Target, a Rap1a immunity protein domain-containing protein from Rhizobium: MFSKFIGNLIAVTLCAAPMMAQDLKSRSTYDDTPIVCAAYFRMLVRAYEDDGDQLGAKQYMERFNRSYTQGQANITSVGGTEEEAHKVTQRFIDIISEMAEKRQEPALKSLVAMCNRQFP

Starting nanobody, numbered sequentially along the chain: QVQLQESGGGLVQAGGSLRLSCAASGRTDDIMAIGWFRKAPGKEREFVAAIRWGGTSTYYADSVKGRFAFSRDNAKNTVYLQMNSLKPEDTAVYYCVANDGVRFRLTSESDVDYWGQGTQVTVSS

Here is the predicted structure of the unmutated complex.
């Protein structure tokens, strides 16, 4: 089982990445929901920063920090490193960006709803 | 689902003011931006104004800048559009609109996920 999130939203896109599989090969399982949500929140921090919206950027940075802290802990609990947590976060940023570019809206809406529920 | 309910439309003389309200309900945590489009007779729907739900960024169409202003009551999940110095050209059905976190902008019809029922604003000369 690669991830609860992958199983719940998009199994094909996230499971098919050879680099993803290699980066996580030393781990049997961990809950990647927090790190996926951290990736989403980090993208929104940048969007609000680009608009000069300091309140919006701050609110999403706080959600990023909570989700990333949990995501990093989940990765290290199975023998991963802090650098691996950073790399996995960036990979999910790239995956979410590709989903948005390809207009995969039902999957994106499910991801957004899950993250808003879990990290209000 | 997000539901949007407009109020505050009506008849006003040119130069007058109106305040539109839009109350959001349902999954309001998913809203990224909320705002207004309008449909005048014989014209396509056009963007009027929008505000970021989680921030302070506001955006106005050039035709309303300086005359219209947003405010928000987070406790009531409600936004207000103060419309001042109204002109006959502002006559339209005004629709409250919103999108969820999939699109950051709310300036084109293709950005809209949720539409209210509309409220009529009529500006007489």
């Amino acid at each position: 089982m690669f991830s609860k999130f992958i199983g719940n939203l998009i199994a094909v896109t996230l499971c098919a990445a050879p680099m993803m599989a290699q980066d996580l090969k030393s781990r049997s399982t961990y809950d990647d929901t927090p790190i996926v949500c951290a990736a989403y929140f980090r993208m929104l921090v940048r969007a609000y920063e680009d608009d000069g919206d300091q309140l919006g950027a701050k609110q999403y940075m706080e959600r990023f920090n909570r989700s990333y802290t949990q995501g990093q802990a989940n990765i290290t609990s199975v023998g991963g490193t802090e650098e691996e947590a950073h790399k996995v976060t960036q990979r999910f940023i790239d995956i979410i960006s590709e989903m948005a570019e390809k207009r995969q809206e039902p999957a994106l809406k499910s991801l957004v709803a899950m993250c808003n529920r879990q990290f209000p | 689902q997000v539901q949007l309910q407009e109020s505050g439309g009506g008849l006003v003389q040119a130069g007058g003011s109106l305040r539109l309200s839009c109350a959001a309900s349902g999954r309001t945590d998913d809203i990224m931006a909320i705002g207004w489009f309008r449909k005048a007779p014989g014209k396509e729907r056009e963007f009027v104004a929008a505000i970021r739900w989680g921030g302070t960024s506001t955006y106005y169409a050039d035709s309303v800048k300086g005359r219209f202003a947003f405010s928000r009551d987070n406790a009531k999940n409600t936004v207000y559009l103060q419309m001042n110095s109204l002109k006959p050209e502002d006559t339209a059905v005004y629709y409250c609109v919103a999108n969820d976190g999939v699109r950051f902008r709310l300036t084109s019809e293709s950005d809209v996920d949720y539409w209210g029922q509309g409220t009529q604003v009529t500006v007489s000369s």

All structures and outcomes described here were computed, not measured in an experiment.

## Design 1: D30E

D30E, in the binder's CDR1, had a negative predicted effect. The aspartate had hydrogen-bonded to target N116, and with glutamate the complex could not be modelled reliably. Since the charge was the same, the extra methylene may have carried the carboxylate past its partner. The starting nanobody remained the baseline.

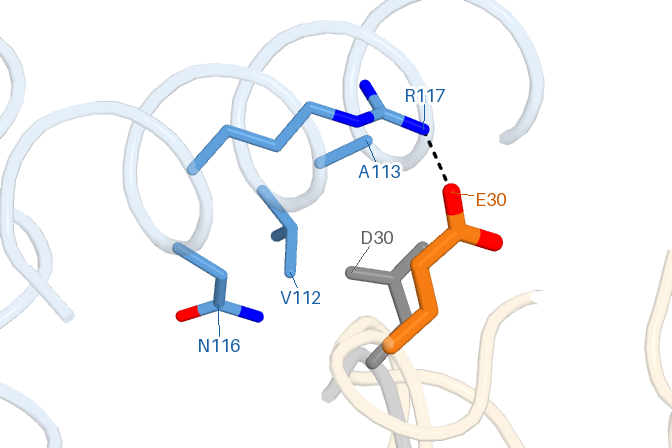
Binder D30E, with the old side chain in gray, the new one in orange, and target V112, A113, N116 and R117 in blue. Only one of the repeated predictions is pictured each time, with dashes for its possible hydrogen bonds; a bond that most other predictions lack is treated as absent in the text.

## Design 2: F104V

With F104V in CDR3, predicted affinity fell sharply. The phenylalanine had rested against A47, Y48 and D51 on a target helix, whereas the valine design had no dependable placement. Valine is also hydrophobic, but was probably too short to cover that surface. F104 was kept.

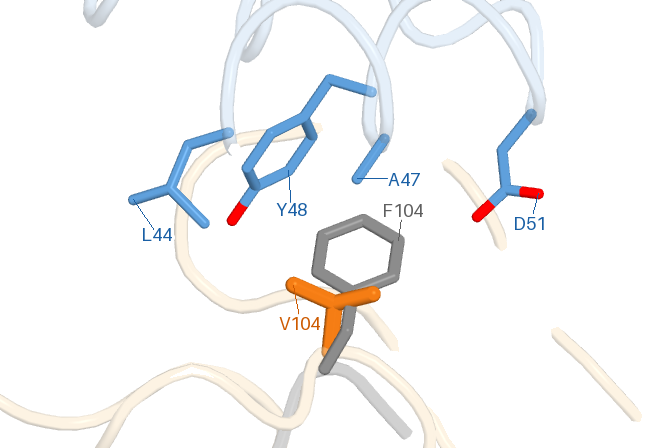
Binder F104V beside target L44, A47, Y48 and D51.

## Design 3: G101I

G101I, also in CDR3, was expected to hurt binding badly and was dropped. The glycine had only grazed target Y40 and V112, and isoleucine left the binding geometry uncertain. Sparse contact need not mean spare room: the loop may depend on glycine's small size or its unusual backbone freedom.

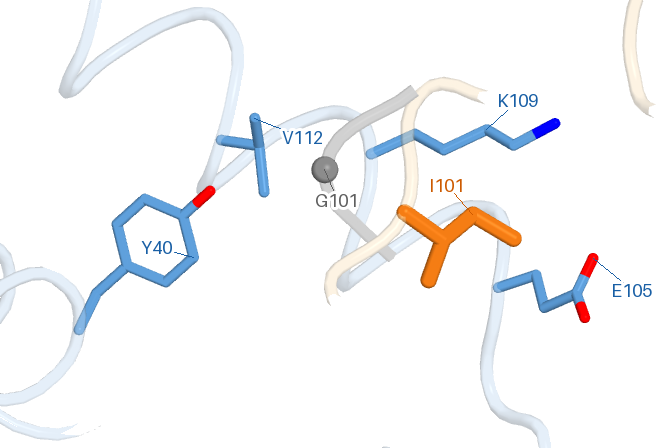
Binder G101I laid onto the earlier design's pose, with target Y40, E105, K109 and V112.

## Design 4: D100E

The CDR3 mutation D100E improved predicted binding and entered the baseline. The aspartate had lain against target K109 and formed a salt bridge with it. Glutamate kept the contact but lost the bridge, so the contacts did not explain the gain. They did suggest that this particular ion pair was dispensable.

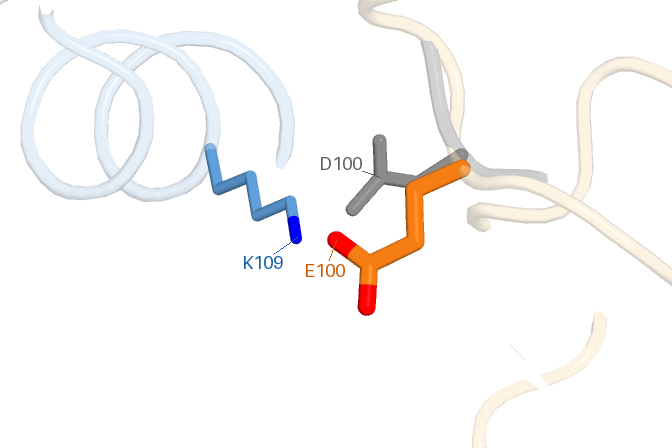
Binder D100E next to target K109.

## Design 5: E100W

E100W, at the same position, had a strongly negative predicted effect. Glutamate had leaned on target K109, but no trustworthy complex emerged with tryptophan. Although an indole can lie along a lysine side chain, its bulk, or the loss of negative charge near K109, may have been costly here. E100 stayed.

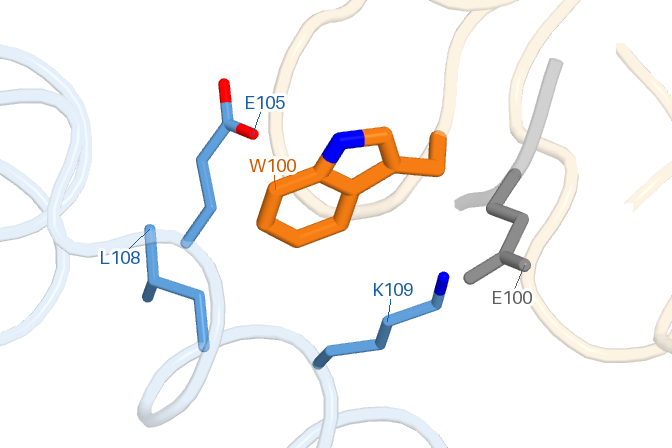
Binder E100W with target E105, L108 and K109.

## Design 6: G54S

After G54S in CDR2, predicted affinity rose, and this design became the baseline. Glycine had made only glancing contact with target Y48, G56 and Q59, while serine gained a backbone hydrogen bond with Y48. Elsewhere, binder G55 gained a backbone hydrogen bond to target Q59, binder V102 came against target E105, and binder R105 formed a salt bridge with target D51. Binder S57 lost some packing against target D53. Serine may have steadied the loop in a shape that seated the whole nanobody better.

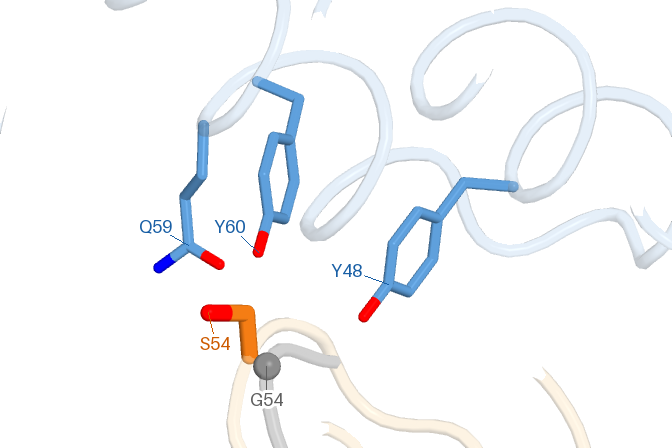
Binder G54S near target Y48, Q59 and Y60.

## Design 7: R52Q

R52Q, in CDR2, was expected to enhance affinity and was carried forward with D100E and G54S. Arginine had contacted target Y48 and formed a salt bridge with target D51, and glutamine retained only the Y48 contact. With binder R105 already paired to D51, another positive charge there may have been redundant, making a smaller, neutral side chain easier to accommodate.

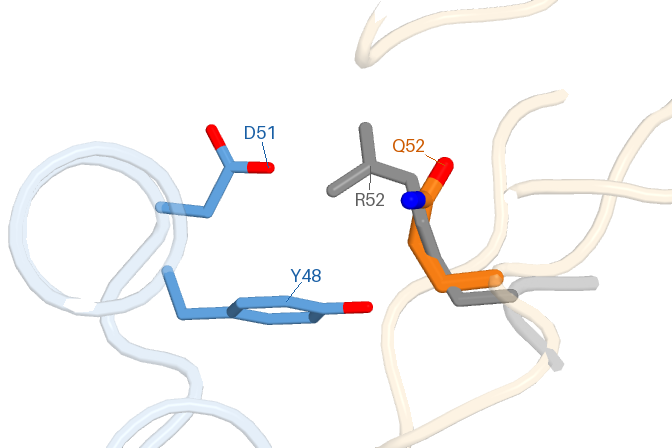
Binder R52Q alongside target Y48 and D51.

## Design 8: G101V

G101V greatly reduced predicted binding. In the baseline, this CDR3 glycine now made a backbone hydrogen bond to target Y40, which valine exchanged for contact with target V112. Binder G55 also lost its bond to target Q59, and binder D113 came near the similarly charged target E105. As with isoleucine, a branched side chain probably displaced the loop. Glycine was retained.

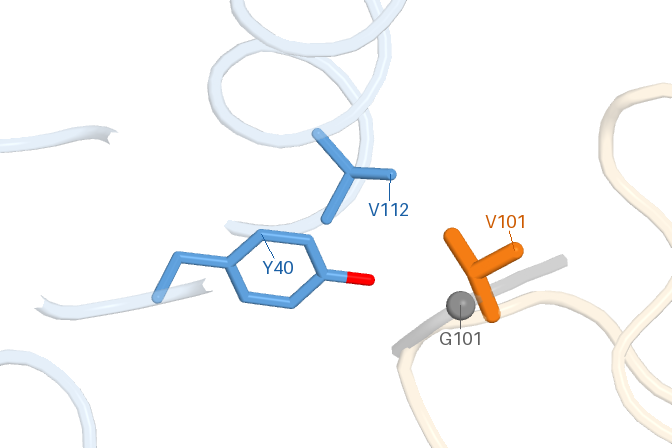
Binder G101V with target Y40 and V112.

## Design 9: D30W

For D30W in CDR1, the predicted effect was large and negative, and the baseline stood. Aspartate had supplied a hydrogen bond to target N116, and the tryptophan design could not be placed with any certainty. Taken with D30E, this suggested that the site preferred a short polar side chain.

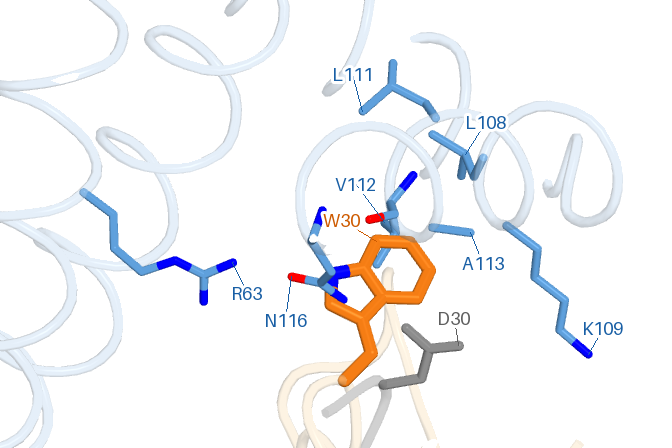
Binder D30W laid onto the earlier design's pose, among target residues including R63, K109, V112, A113 and N116.

## Design 10: G55L

G55L in CDR2 was expected to reduce affinity substantially and was not adopted. The glycine backbone had hydrogen-bonded to target Q59, but leucine gave no reliable arrangement of the two proteins. A bulky side chain could have crowded the target or disturbed a turn suited to glycine.

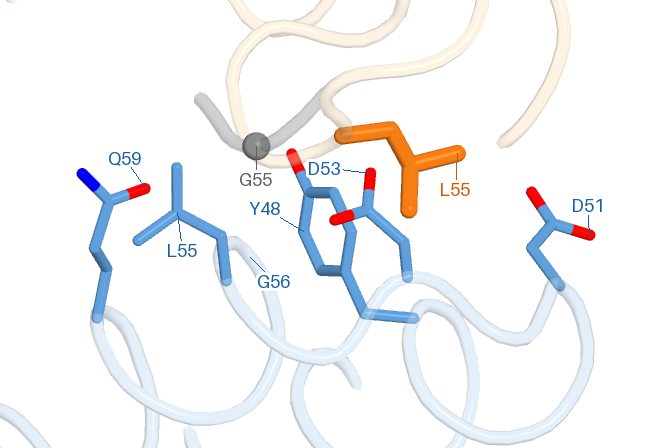
Binder G55L superimposed on the earlier design's pose, with target Y48, D51, D53, L55, G56 and Q59.

## Design 11: R27W

With R27W in CDR1, predicted affinity fell. The arginine had lain against target R117 despite their shared positive charge. Tryptophan removed that apparent repulsion but found no lasting contact of its own, and the bond between binder G55 and target Q59 disappeared. Arginines can stack on one another, so the original contact may have been worth its electrostatic cost. R27 was kept.

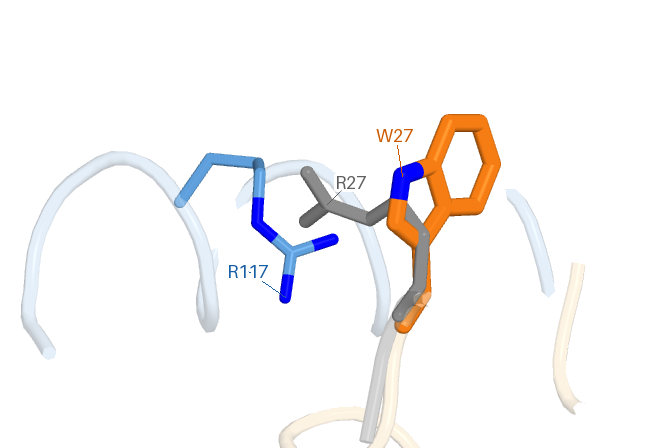
Binder R27W and target R117.

## Design 12: S54I

S54I was expected to hurt binding. Isoleucine preserved this CDR2 position's backbone hydrogen bond with target Y48 and added packing against target Q59 and Y60. However, hydrogen bonds from binder D30 to target N116 and from binder G55 to target Q59 were lost. The larger side chain may have gained local contact by nudging other parts of the binder out of place. Serine remained in the baseline.

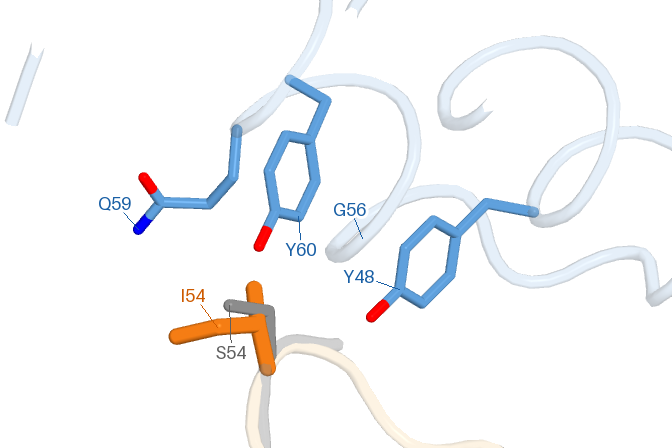
Binder S54I among target Y48, G56, Q59 and Y60.

## Design 13: S57L

The CDR2 mutation S57L reduced predicted binding markedly and was discarded. Serine had held target D53 through both backbone and side-chain hydrogen bonds. Leucine kept the backbone bond and pressed against target D51 and D53, placing hydrocarbon beside acidic groups, probably a poor substitute for a hydroxyl. Binder S54, G55 and Y59 also lost their hydrogen bonds to target Y48, Q59 and D51, respectively.

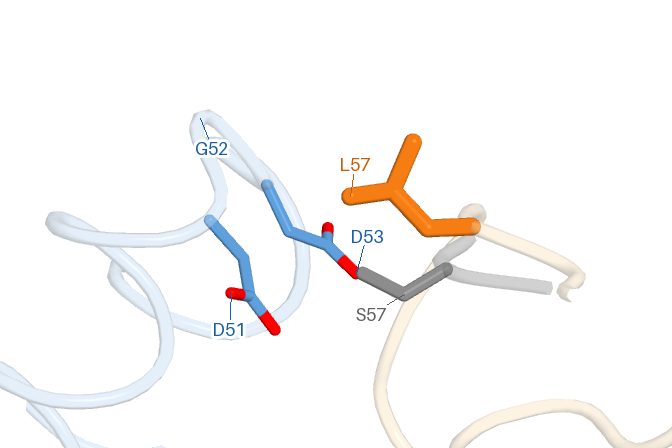
Binder S57L beside target D51, G52 and D53.

## Design 14: M32Y

With M32Y in CDR1, predicted affinity fell steeply. Methionine had contacted target L44, and tyrosine reached target Y48 as well. Binder F104 shifted from Y48 to L44, and binder Q52 gained a hydrogen bond to target D51. Meanwhile, binder G55 lost its bond to target Q59, and target E105 lost its contact with binder V102 while ending up near the acidic binder D113. The ring may have competed with F104 for space and unsettled CDR3. M32 stayed.

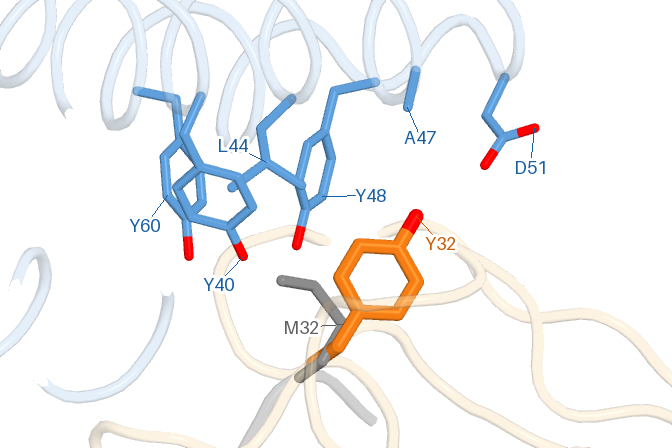
Binder M32Y with target Y40, L44, A47, Y48, D51 and Y60.

## Design 15: S110V

S110V, in CDR3, left predicted binding essentially unchanged. Neither serine nor valine touched the target consistently, which probably explained why trading a hydroxyl for a nonpolar group mattered so little. The baseline kept S110.

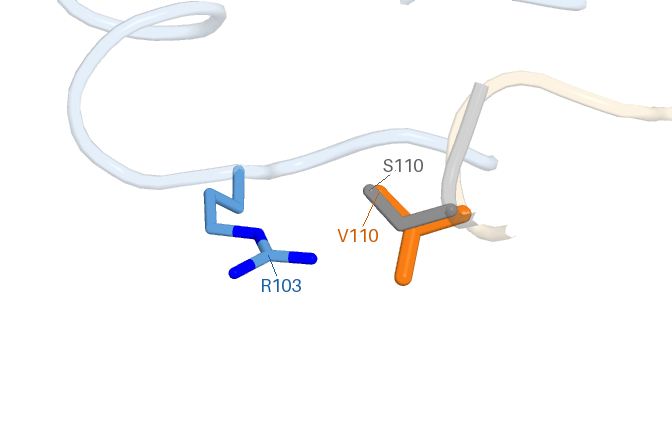
Binder S110V shown with target R103.

## Design 16: M32F

M32F had a strongly negative predicted effect and was set aside. Like tyrosine, phenylalanine added target Y48 to the existing contact with target L44. This time, the neighbouring binder residues D29 and D30 lost their hydrogen bonds to target N116. Because both aromatics fared poorly, the rigid ring was a likelier cause than tyrosine's hydroxyl, and methionine's flexibility probably suited the space.

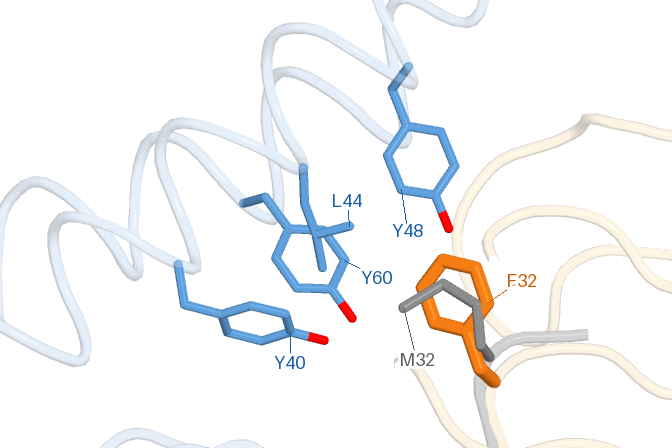
Binder M32F near target Y40, L44, Y48 and Y60.

## Design 17: D30Y

D30Y was expected to reduce affinity considerably, so the baseline did not change. Tyrosine settled against target A113 and gave up the aspartate's hydrogen bond to target N116. Contact with a small alanine was apparently poor compensation. Glutamate, tryptophan and tyrosine all ranked below aspartate, consistent with a need for a hydrogen-bonding group at short reach.

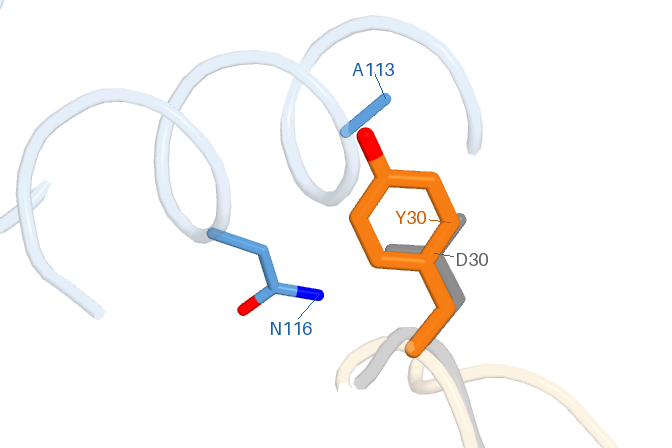
Binder D30Y next to target A113 and N116.

## Design 18: G101R

With G101R, predicted binding was severely reduced. Glycine had offered a backbone hydrogen bond to target Y40, and arginine yielded no convincing model of the complex. A long, flexible, charged residue thus shared the fate of valine and isoleucine, suggesting that the obstacle was limited space or backbone geometry more than hydrophobicity. G101 was kept.

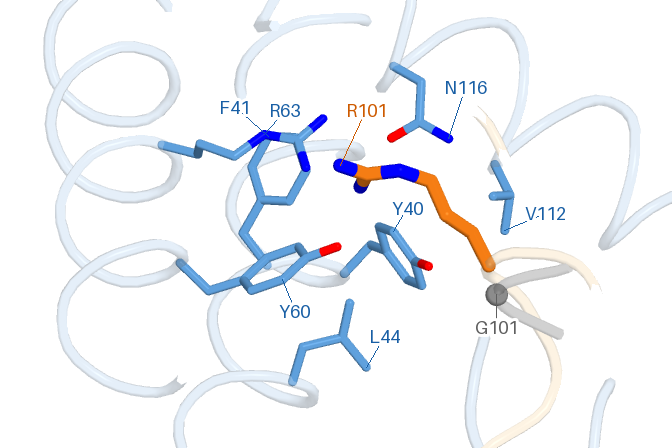
Binder G101R laid onto the earlier design's pose, among target residues including Y40, L44, Y60, R63 and V112.

## The best design and what the target favored

The best design combined D100E+G54S+R52Q: QVQLQESGGGLVQAGGSLRLSCAASGRTDDIMAIGWFRKAPGKEREFVAAIQWSGTSTYYADSVKGRFAFSRDNAKNTVYLQMNSLKPEDTAVYYCVANEGVRFRLTSESDVDYWGQGTQVTVSS

Its predicted binding was much improved over the starting nanobody, and its interface was modelled with confidence.

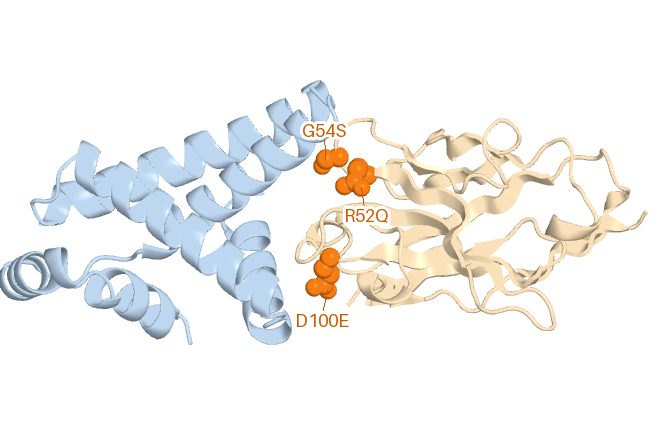
The whole final complex, with the target in pale blue, the binder in pale orange, and side chains that differ from the start as orange spheres.

The predictions favored a nonpolar centre surrounded by polar contacts. At the centre, flexible binder M32 met target L44, aromatic binder F104 covered target A47 and Y48, and binder G101 brought its backbone up to target Y40. In CDR1, short D30 was preferred opposite target N116, and R27 outperformed tryptophan beside target R117. In CDR3, glutamate was the best residue tried at position 100, against target K109.

In CDR2, the predictions favored small or moderate, uncharged residues: Q52 and S54 at target Y48, G55 at target Q59, and the S57 hydroxyl at target D53.

Other contacts were never tested by mutation, so their ideal side chains remained unknown. Binder D29, T56 and Y59 hydrogen-bonded to target N116, D53 and D51, respectively, and binder V102 lay against target E105, L108 and K109. Binder R103, R105 and D113 formed salt bridges with target E105, D51 and K109, in that order.

The predictions argued against replacing the binder's glycines at 55 and 101, shrinking F104, putting aromatic rings at 27, 30, 32 or 100, or swapping the serines at 54 and 57 for bulky hydrophobic residues. Overall, they favored side chains compact enough to preserve the surrounding hydrogen bonds, even when larger ones offered more local contact.